Target, a Fic family protein from Azospirillum: MGEAKRRKMAEQKDSVAPDVSGLAGDVSNHSPWADDSENWEPEKHPDYNYLMPLRCAAIEARLLAASDADKRAFLADTRPVHAELYDGLTPLGRAEYAGTYRGTANSSIEHYWPAINLVINGSEQPPVVTAHPLEVDGKMNAYAAKISTLQTGRDKNTTYAAIVARWLEFNQIHPYANGNGHISRLMVTVMGALTGHPLANTWTIHPSPLTDDAKLALANSNTREGLLSLARFILAHSL

Starting nanobody: EVQLVESGGGLVQAGGSLRLSCVASGINVKYYALAWYRQPPGNERDWVATIIGRKLYYADSVKGRFTVSRDNAKNTLYLQMNSLEPEDTATYYCWDYRGKIWGQGTLVTVSS

Folding the sequences together gives this model.
Amino acid sequence: MGEAKRRKMAEQKDSVAPDVSGLAGDVSNHSPWADDSENWEPEKHPDYNYLMPLRCAAIEARLLAASDADKRAFLADTRPVHAELYDGLTPLGRAEYAGTYRGTANSSIEHYWPAINLVINGSEQPPVVTAHPLEVDGKMNAYAAKISTLQTGRDKNTTYAAIVARWLEFNQIHPYANGNGHISRLMVTVMGALTGHPLANTWTIHPSPLTDDAKLALANSNTREGLLSLARFILAHSL
Amino acid sequence: EVQLVESGGGLVQAGGSLRLSCVASGINVKYYALAWYRQPPGNERDWVATIIGRKLYYADSVKGRFTVSRDNAKNTLYLQMNSLEPEDTATYYCWDYRGKIWGQGTLVTVSS
Repeated sequence: MGEAKRRKMAEQKDSVAPDVSGLAGDVSNHSPWADDSENWEPEKHPDYNYLMPLRCAAIEARLLAASDADKRAFLADTRPVHAELYDGLTPLGRAEYAGTYRGTANSSIEHYWPAINLVINGSEQPPVVTAHPLEVDGKMNAYAAKISTLQTGRDKNTTYAAIVARWLEFNQIHPYANGNGHISRLMVTVMGALTGHPLANTWTIHPSPLTDDAKLALANSNTREGLLSLARFILAHSL
Repeated sequence: EVQLVESGGGLVQAGGSLRLSCVASGINVKYYALAWYRQPPGNERDWVATIIGRKLYYADSVKGRFTVSRDNAKNTLYLQMNSLEPEDTATYYCWDYRGKIWGQGTLVTVSS
């Protein structure tokens, strides 16, 4: 990709390694994923478009039917659900990318550092830098404590403000190599149900329901205006 | 204490090339997220390029002309600028995402 990545935009074509997915025979040993261990893109896996909608629907239904205690357990530690959601969609030899926080000591993703990439009105935005790998474990431990303070029995606006704050913080930490969007939307669904303020069917896990403005606010918002924008967005998806 | 010191700016004719340097102290460039920004005269700072680990990101206006690299032994981030245009005239800054620290900047002037 080195020199080729800077080719002029005379051609709108992604520069990638040769596609070996069509080679017959031992495709499992030649997954196009084997050489992209630092660049996990599960949406390029041949089974992604089939598995993701099915798994998102099944997991969402199970979480919504779960007890309040099991809902809270999921919110405090999403790793088992991430493992289930991305099982078999990881690069070859990188199975623990599913269900393991990046930065975990002595793991295959110990040094994995993703960015949130945004294109707004056709323009590339600066990448949003996520938590440093060495800080992820500590930040997720602190986050789990904040999740445990989510109160029920509050009005809709107060509840959704609390949900948005927790949604925003999870995305800012960005604890997985990929799949943070799916997991965080599942968390919003579960927080809504747990607090008695469920989301409407227009709030989907897959595909993402986020507009460009919502994506930008979720990625960058540390301002009152951005938080209000996210709150308005999620309320439009509430029941 | 983290410090970022840019150098290599100057006057260059359109079509020319220039290499900027950002020498870091107090951090190890290998393990940090760093960026180049530029501030054209009378304008706000614009993002140019970012390096995170081994991943490189470029603004559309500089793709194919600018290249970010680092030299870990010298603890230095570089910006190689080729095919310079008058619109590239700006003060160029190095940015440390984690420490939220700017360098002092280095002025690049591209004459037509």

The site consists mostly of loops. Target Trp113, Pro127 and Val129 form a nonpolar patch, covered by binder Ala33, Trp47, Thr50, Ile52, Tyr57 and Tyr97. Around it, target Glu124 and Glu135 form salt bridges with binder Lys63 and Arg98, respectively. All structures and binding effects here come from computation rather than measurement.

Problem 1. What does R54G+Y57F, in CDR2, do to the starting design?

Solution. Predicted binding is stronger, and both substitutions carry forward. Arg54 lies against target Glu38, whereas glycine only grazes target Trp33. Phe57 keeps tyrosine's contacts with target Ala115, Asn117 and Pro127. The pose shifts, bringing binder Tyr31 onto target His111, so removing arginine's bulk may let the loops settle better.

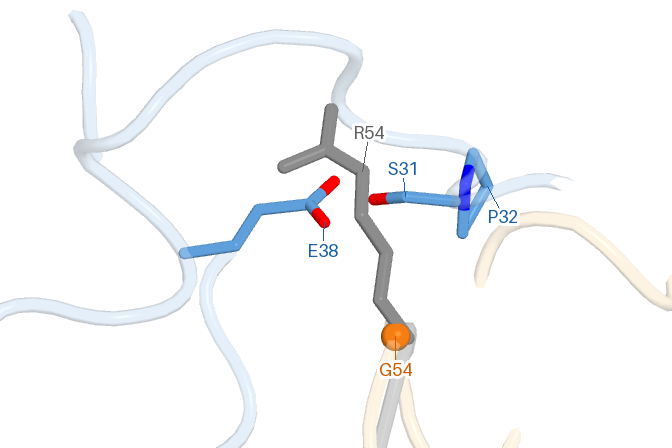
R54G near target Pro32 and Glu38, with the old binder overlaid on the new pose, the old side chain gray, the new residue orange and target residues blue. Throughout, dashed lines are the polar contacts of just the one model drawn; the text counts only contacts that most of the models share.

Problem 2. How does adding I51T+I52F in CDR2 affect binding?

Solution. It is predicted to be strongly deleterious, and the pair is dropped. Ile51 has no stable contact, but Ile52 fits against target Trp113, Ala115 and Val129. Phenylalanine may crowd that patch, or threonine may unsettle the loop; no reliable pose emerges to tell which.

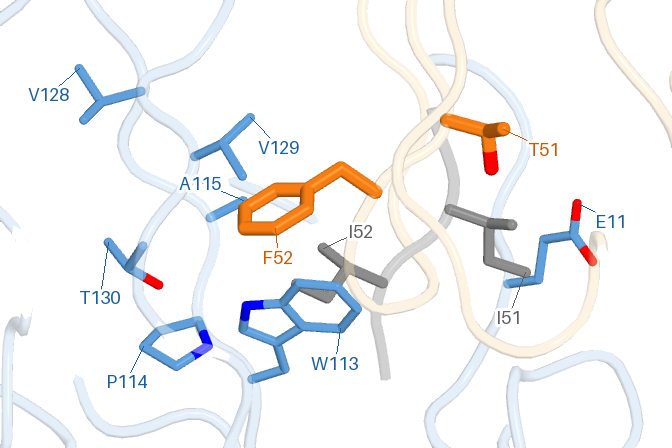
I51T+I52F, with target Trp113, Ala115 and Val129.

Problem 3. What about I52L+K55L, also in CDR2?

Solution. This variant is predicted to bind much more weakly. Leucine preserves the size of Ile52 but changes its branching, while K55L removes a charge close to target Asn39. Either could matter, but the pose is again too uncertain to interpret.

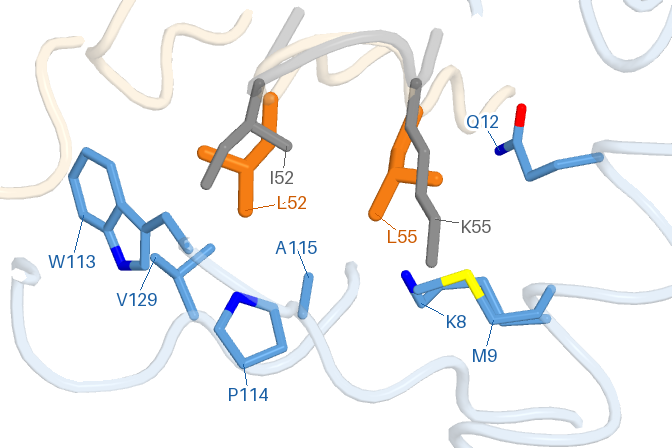
I52L+K55L, with target Trp113, Ala115 and Val129.

Problem 4. What follows from Y31D+F57Y+Y97I, one substitution in each CDR?

Solution. The combination is expected to enhance affinity and becomes the best design so far. Position 31 trades packing against target His111 for a backbone hydrogen bond to target His132. Restored Tyr57 keeps the same partners, and Ile97 still meets target Val129. Binder Ala33 and Arg98 now reach that valine too, perhaps because the smaller isoleucine leaves room.

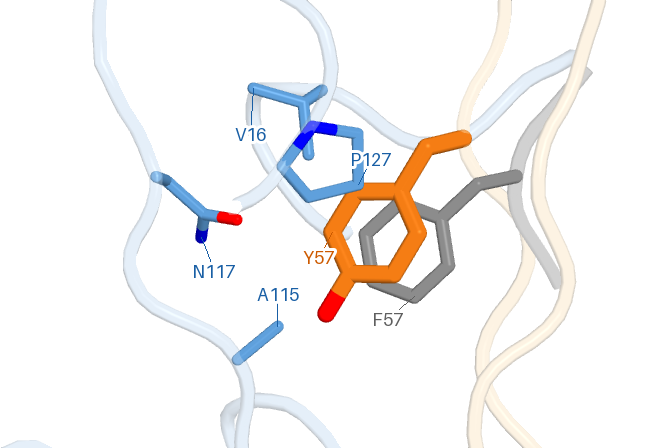
F57Y, with target Ala115, Asn117 and Pro127.

Problem 5. How does D31R+Y32H in CDR1 compare with that design?

Solution. It is predicted to bind more tightly, and both substitutions are kept. In place of aspartate's backbone bond, Arg31 rests against target Glu11 and His111 and hydrogen-bonds to the latter. Its length and charge plausibly suit these neighbours, although the trial does not isolate it. His32, like tyrosine, only brushes target Trp113. Binder Lys55 gains a hydrogen bond to the backbone of target Glu38.

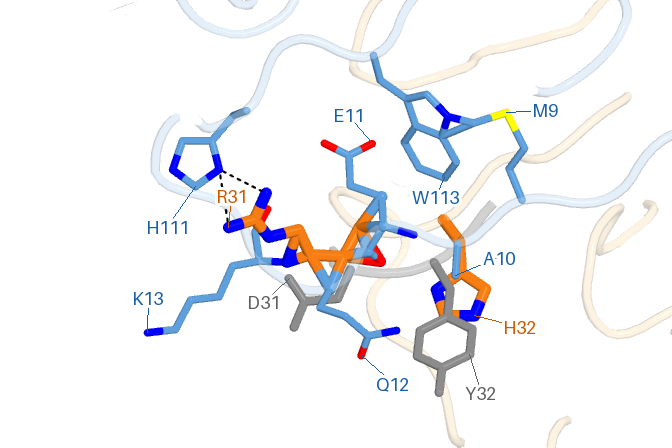
D31R+Y32H, with target Glu11, His111 and Trp113.

Problem 6. What is the effect of N28L+K30E+R98N, spanning CDR1 and CDR3?

Solution. Predicted binding is weaker. Position 28 stays out of contact and Glu30 newly meets target Trp33, but Asn98 loses arginine's packing against target Trp113 and its salt bridge with target Glu135. Binder Arg31 also leaves target His111. These losses probably outweigh the gains.

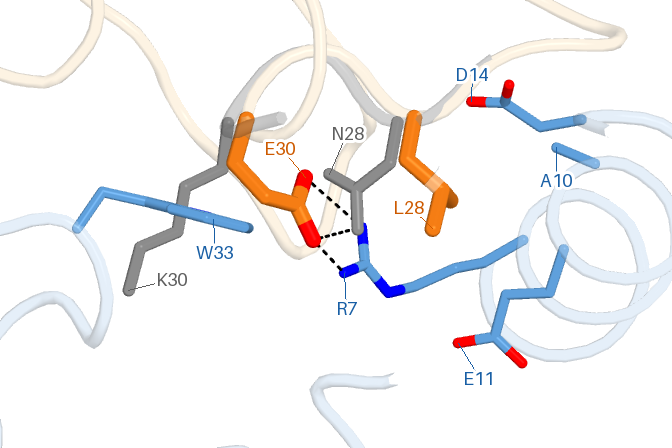
N28L+K30E, with target Glu11 and Trp33, the old binder overlaid on the new pose.

Problem 7. How does R31H+D96N+G99N, in the same loops, fare?

Solution. It is expected to reduce affinity greatly. The shorter His31 gives up target Glu11 and His111, merely skimming target Trp113 and His132. Positions 96 and 99 make no lasting contact before or after, so any contribution from them is presumably indirect.

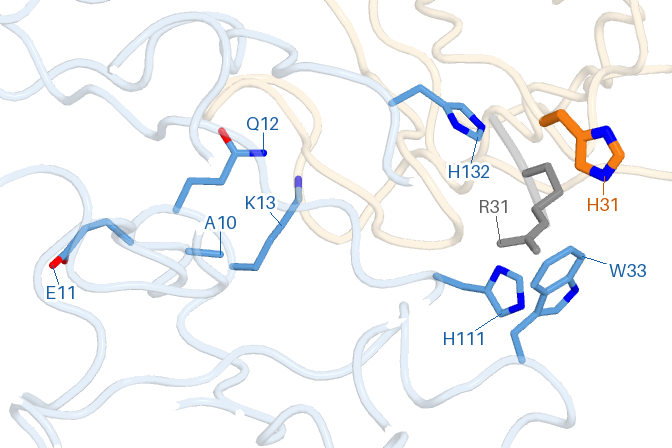
R31H, with target Glu11, His111 and His132.

Problem 8. What happens with K30H+T50M, in CDR1 and CDR2?

Solution. The pair is predicted to be deleterious. Position 30 remains unengaged, and Met50 touches target Pro127 as threonine does. However, binder framework residue Trp47 loses target Glu124 and Gln125, suggesting that the longer methionine displaces neighbouring packing.

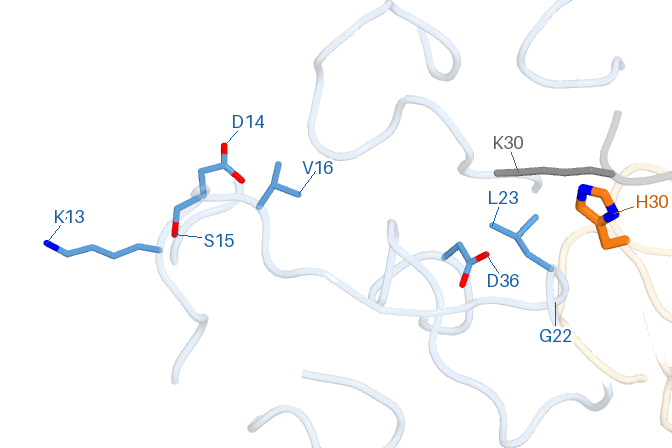
K30H, with target Asp14 and Asp36.

Problem 9. What does G54S+I97T do in CDR2 and CDR3?

Solution. Predicted binding is far weaker. Ser54, like glycine, hardly touches the target. Thr97 still meets target Val129 but brings a hydroxyl to a nonpolar surface. That mismatch, or the loss of glycine's flexibility, may explain the shift that separates binder Arg31 from target His111.

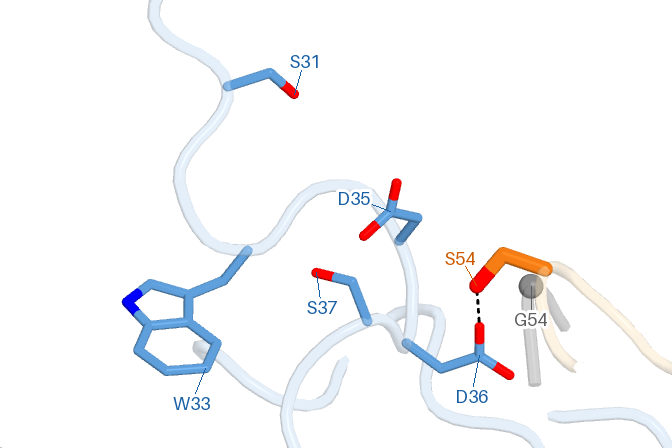
G54S, with target Trp33, Asp35 and Asp36.

Problem 10. How does R31D+R98Y, in CDR1 and CDR3, compare with the best design so far?

Solution. It is predicted to bind much more weakly. Tyr98 spreads across target Trp113, Val129, Ala131 and His132, but replaces the salt bridge to target Glu135 with a hydrogen bond. Asp31 loses target Glu11 and His111. Broader packing apparently cannot make up for both arginines.

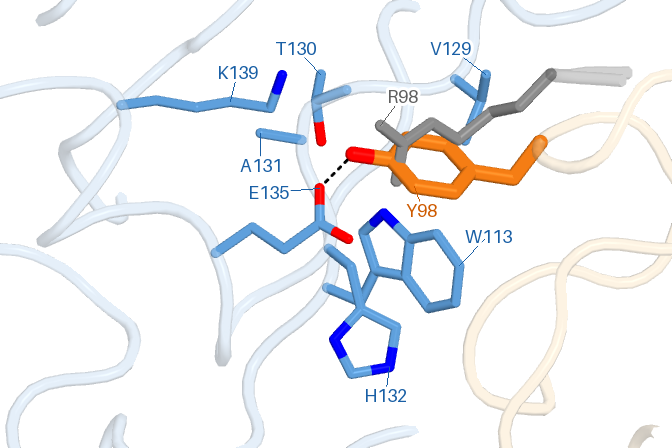
R98Y, with target Trp113, Val129, His132 and Glu135.

Problem 11. What if that CDR3 tyrosine accompanies CDR2 changes, as G53S+Y58L+R98Y?

Solution. The set is expected to reduce affinity. Ser53 goes beyond glycine's faint contact, packing against target Tyr112 and Trp113 and hydrogen-bonding to the latter's backbone. Position 58 still only grazes target Glu124. The lost salt bridge to target Glu135 may be the cost, though the binder adopts a different pose, obscuring the cause.

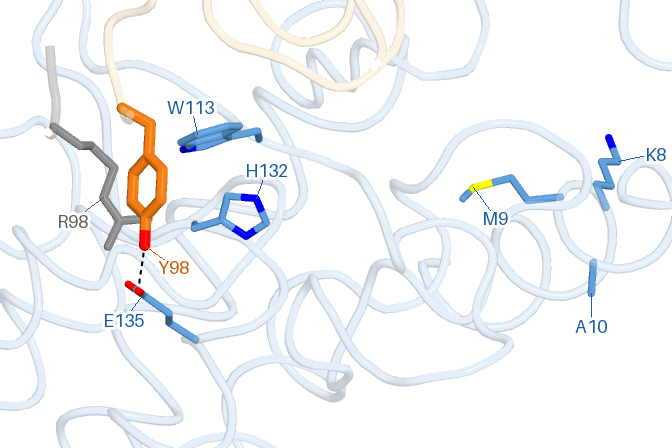
R98Y, with target Trp113, His132 and Glu135.

Problem 12. What results from R31K+I51P, in CDR1 and CDR2?

Solution. The variant is predicted to bind more weakly. Lys31 keeps the charge but exchanges arginine's contacts for a backbone hydrogen bond to target His132. Pro51 loses a faint contact with target Trp33 and restricts the backbone, which may contribute to the different pose.

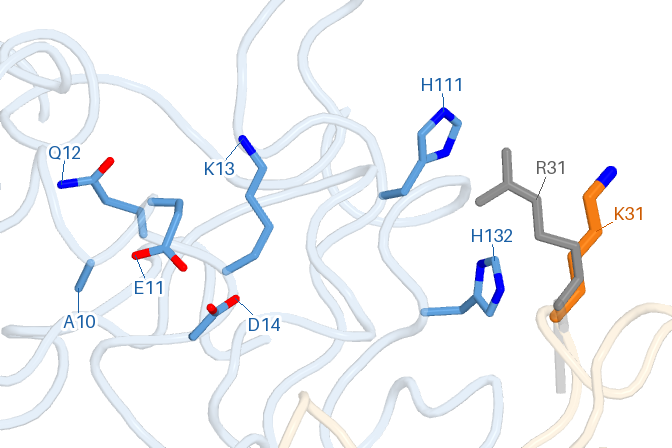
R31K, with target Glu11, His111 and His132.

Problem 13. How does G53L+Y58F+I97L, in CDR2 and CDR3, perform?

Solution. A large reduction in affinity is expected. Leu53 packs against target Trp113, Phe58 stays peripheral, and Leu97 retains target Val129, so the local contacts do not explain it. Elsewhere, binder Arg31 loses target His111 and binder Ile52 loses target Pro127, possibly because added bulk moves the binder.

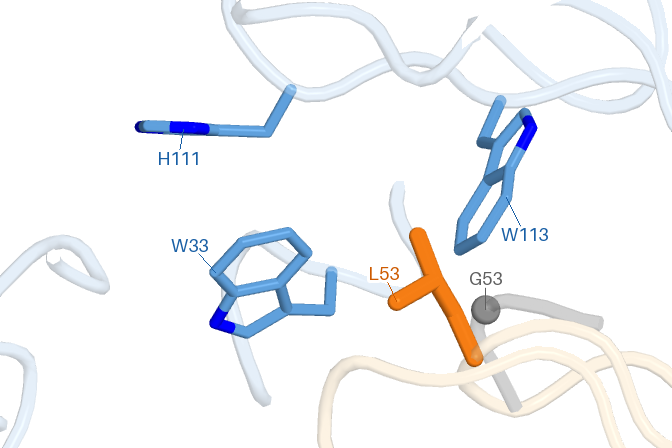
G53L, with target His111 and Trp113, the old binder overlaid on the new pose.

Problem 14. What does N28A+K30R do in CDR1?

Solution. It is predicted to be neutral and is not adopted. Neither original residue engages the target steadily. Ala28 remains free and Arg30 only brushes target Asp36, consistent with positions outside the main interface.

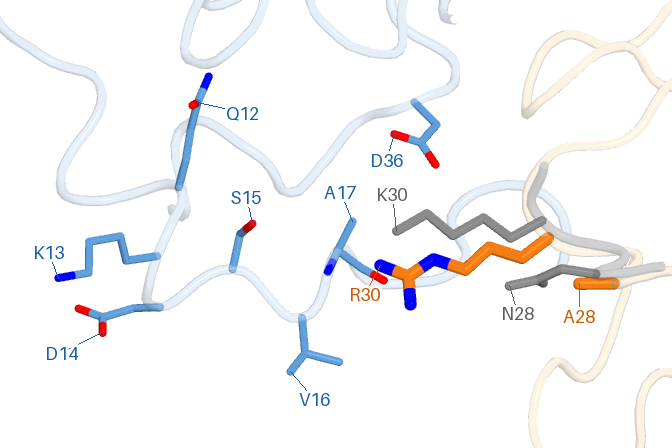
N28A+K30R, with target Asp14 and Asp36.

Problem 15. What comes of R31F+R98L, placing hydrophobic residues in CDR1 and CDR3?

Solution. Predicted binding is weaker. Phe31 finds new partners in target Pro18, Val20 and Trp33, and Leu98 lies against target Trp113 and Val129. This packing seems insufficient to replace the hydrogen bond to target His111 and the salt bridge to target Glu135.

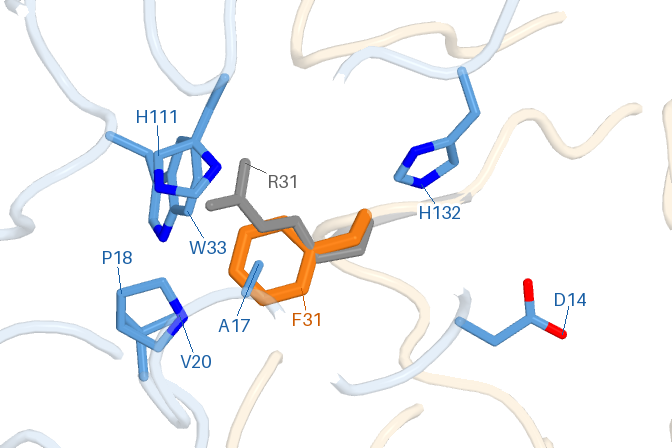
R31F, with target Pro18, Val20 and Trp33, the old binder overlaid on the new pose.

Problem 16. How does R31K+G53N+I97W, across all three CDRs, fare?

Solution. It is predicted to be highly deleterious. Lys31 loses arginine's partners, Asn53 makes only glancing contacts, and Trp97 stays on target Val129. Binder Lys55 loses target Glu38 and Tyr112, perhaps because the larger side chains at 53 and 97 shift the pose.

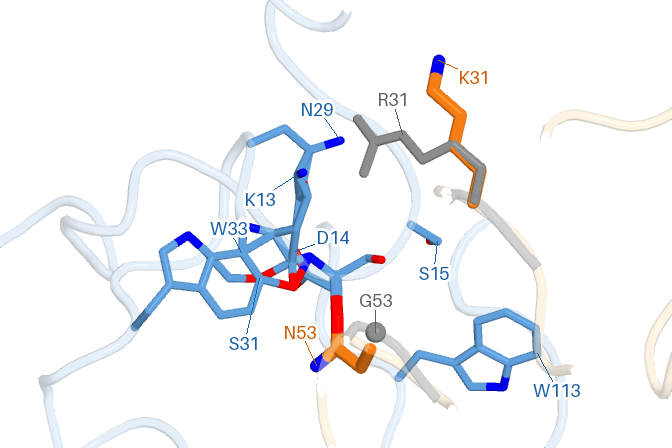
R31K+G53N, with target Trp33 and Trp113, the old binder overlaid on the new pose.

The best design overall comes from trial 5. It carries Y31R+Y32H+R54G+Y97I relative to the start and is predicted to bind far more tightly, with a confidently modelled interface.

Final nanobody: EVQLVESGGGLVQAGGSLRLSCVASGINVKRHALAWYRQPPGNERDWVATIIGGKLYYADSVKGRFTVSRDNAKNTLYLQMNSLEPEDTATYYCWDIRGKIWGQGTLVTVSS

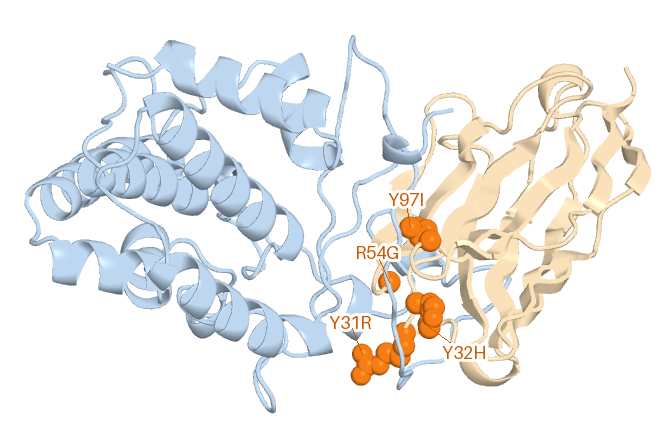
The final complex, with the target pale blue, the binder pale orange and side chains that differ from the start as orange spheres.

The predictions favor a closely fitted, largely nonpolar centre: binder Ala33, Trp47, Thr50, Ile52, an aromatic residue at 57 and Ile97 covering target Trp113, Pro127 and Val129. Around it they favor long, positive side chains. Binder Arg31 reaches target Glu11 and His111, binder Lys55 bonds to the backbone of target Glu38, and binder Lys63, Arg70 and Arg98 pair with target Glu124, Asp36 and Glu135, respectively. Glycine is favored at binder positions 53 and 54, while 28 and 30 tolerate some change.

The predictions disfavor replacing binder Arg31, Ile52 or Ile97, enlarging Thr50 or either glycine, and trading the Arg98 salt bridge for extra packing. Because every trial combines substitutions, these preferences for individual positions remain inferences.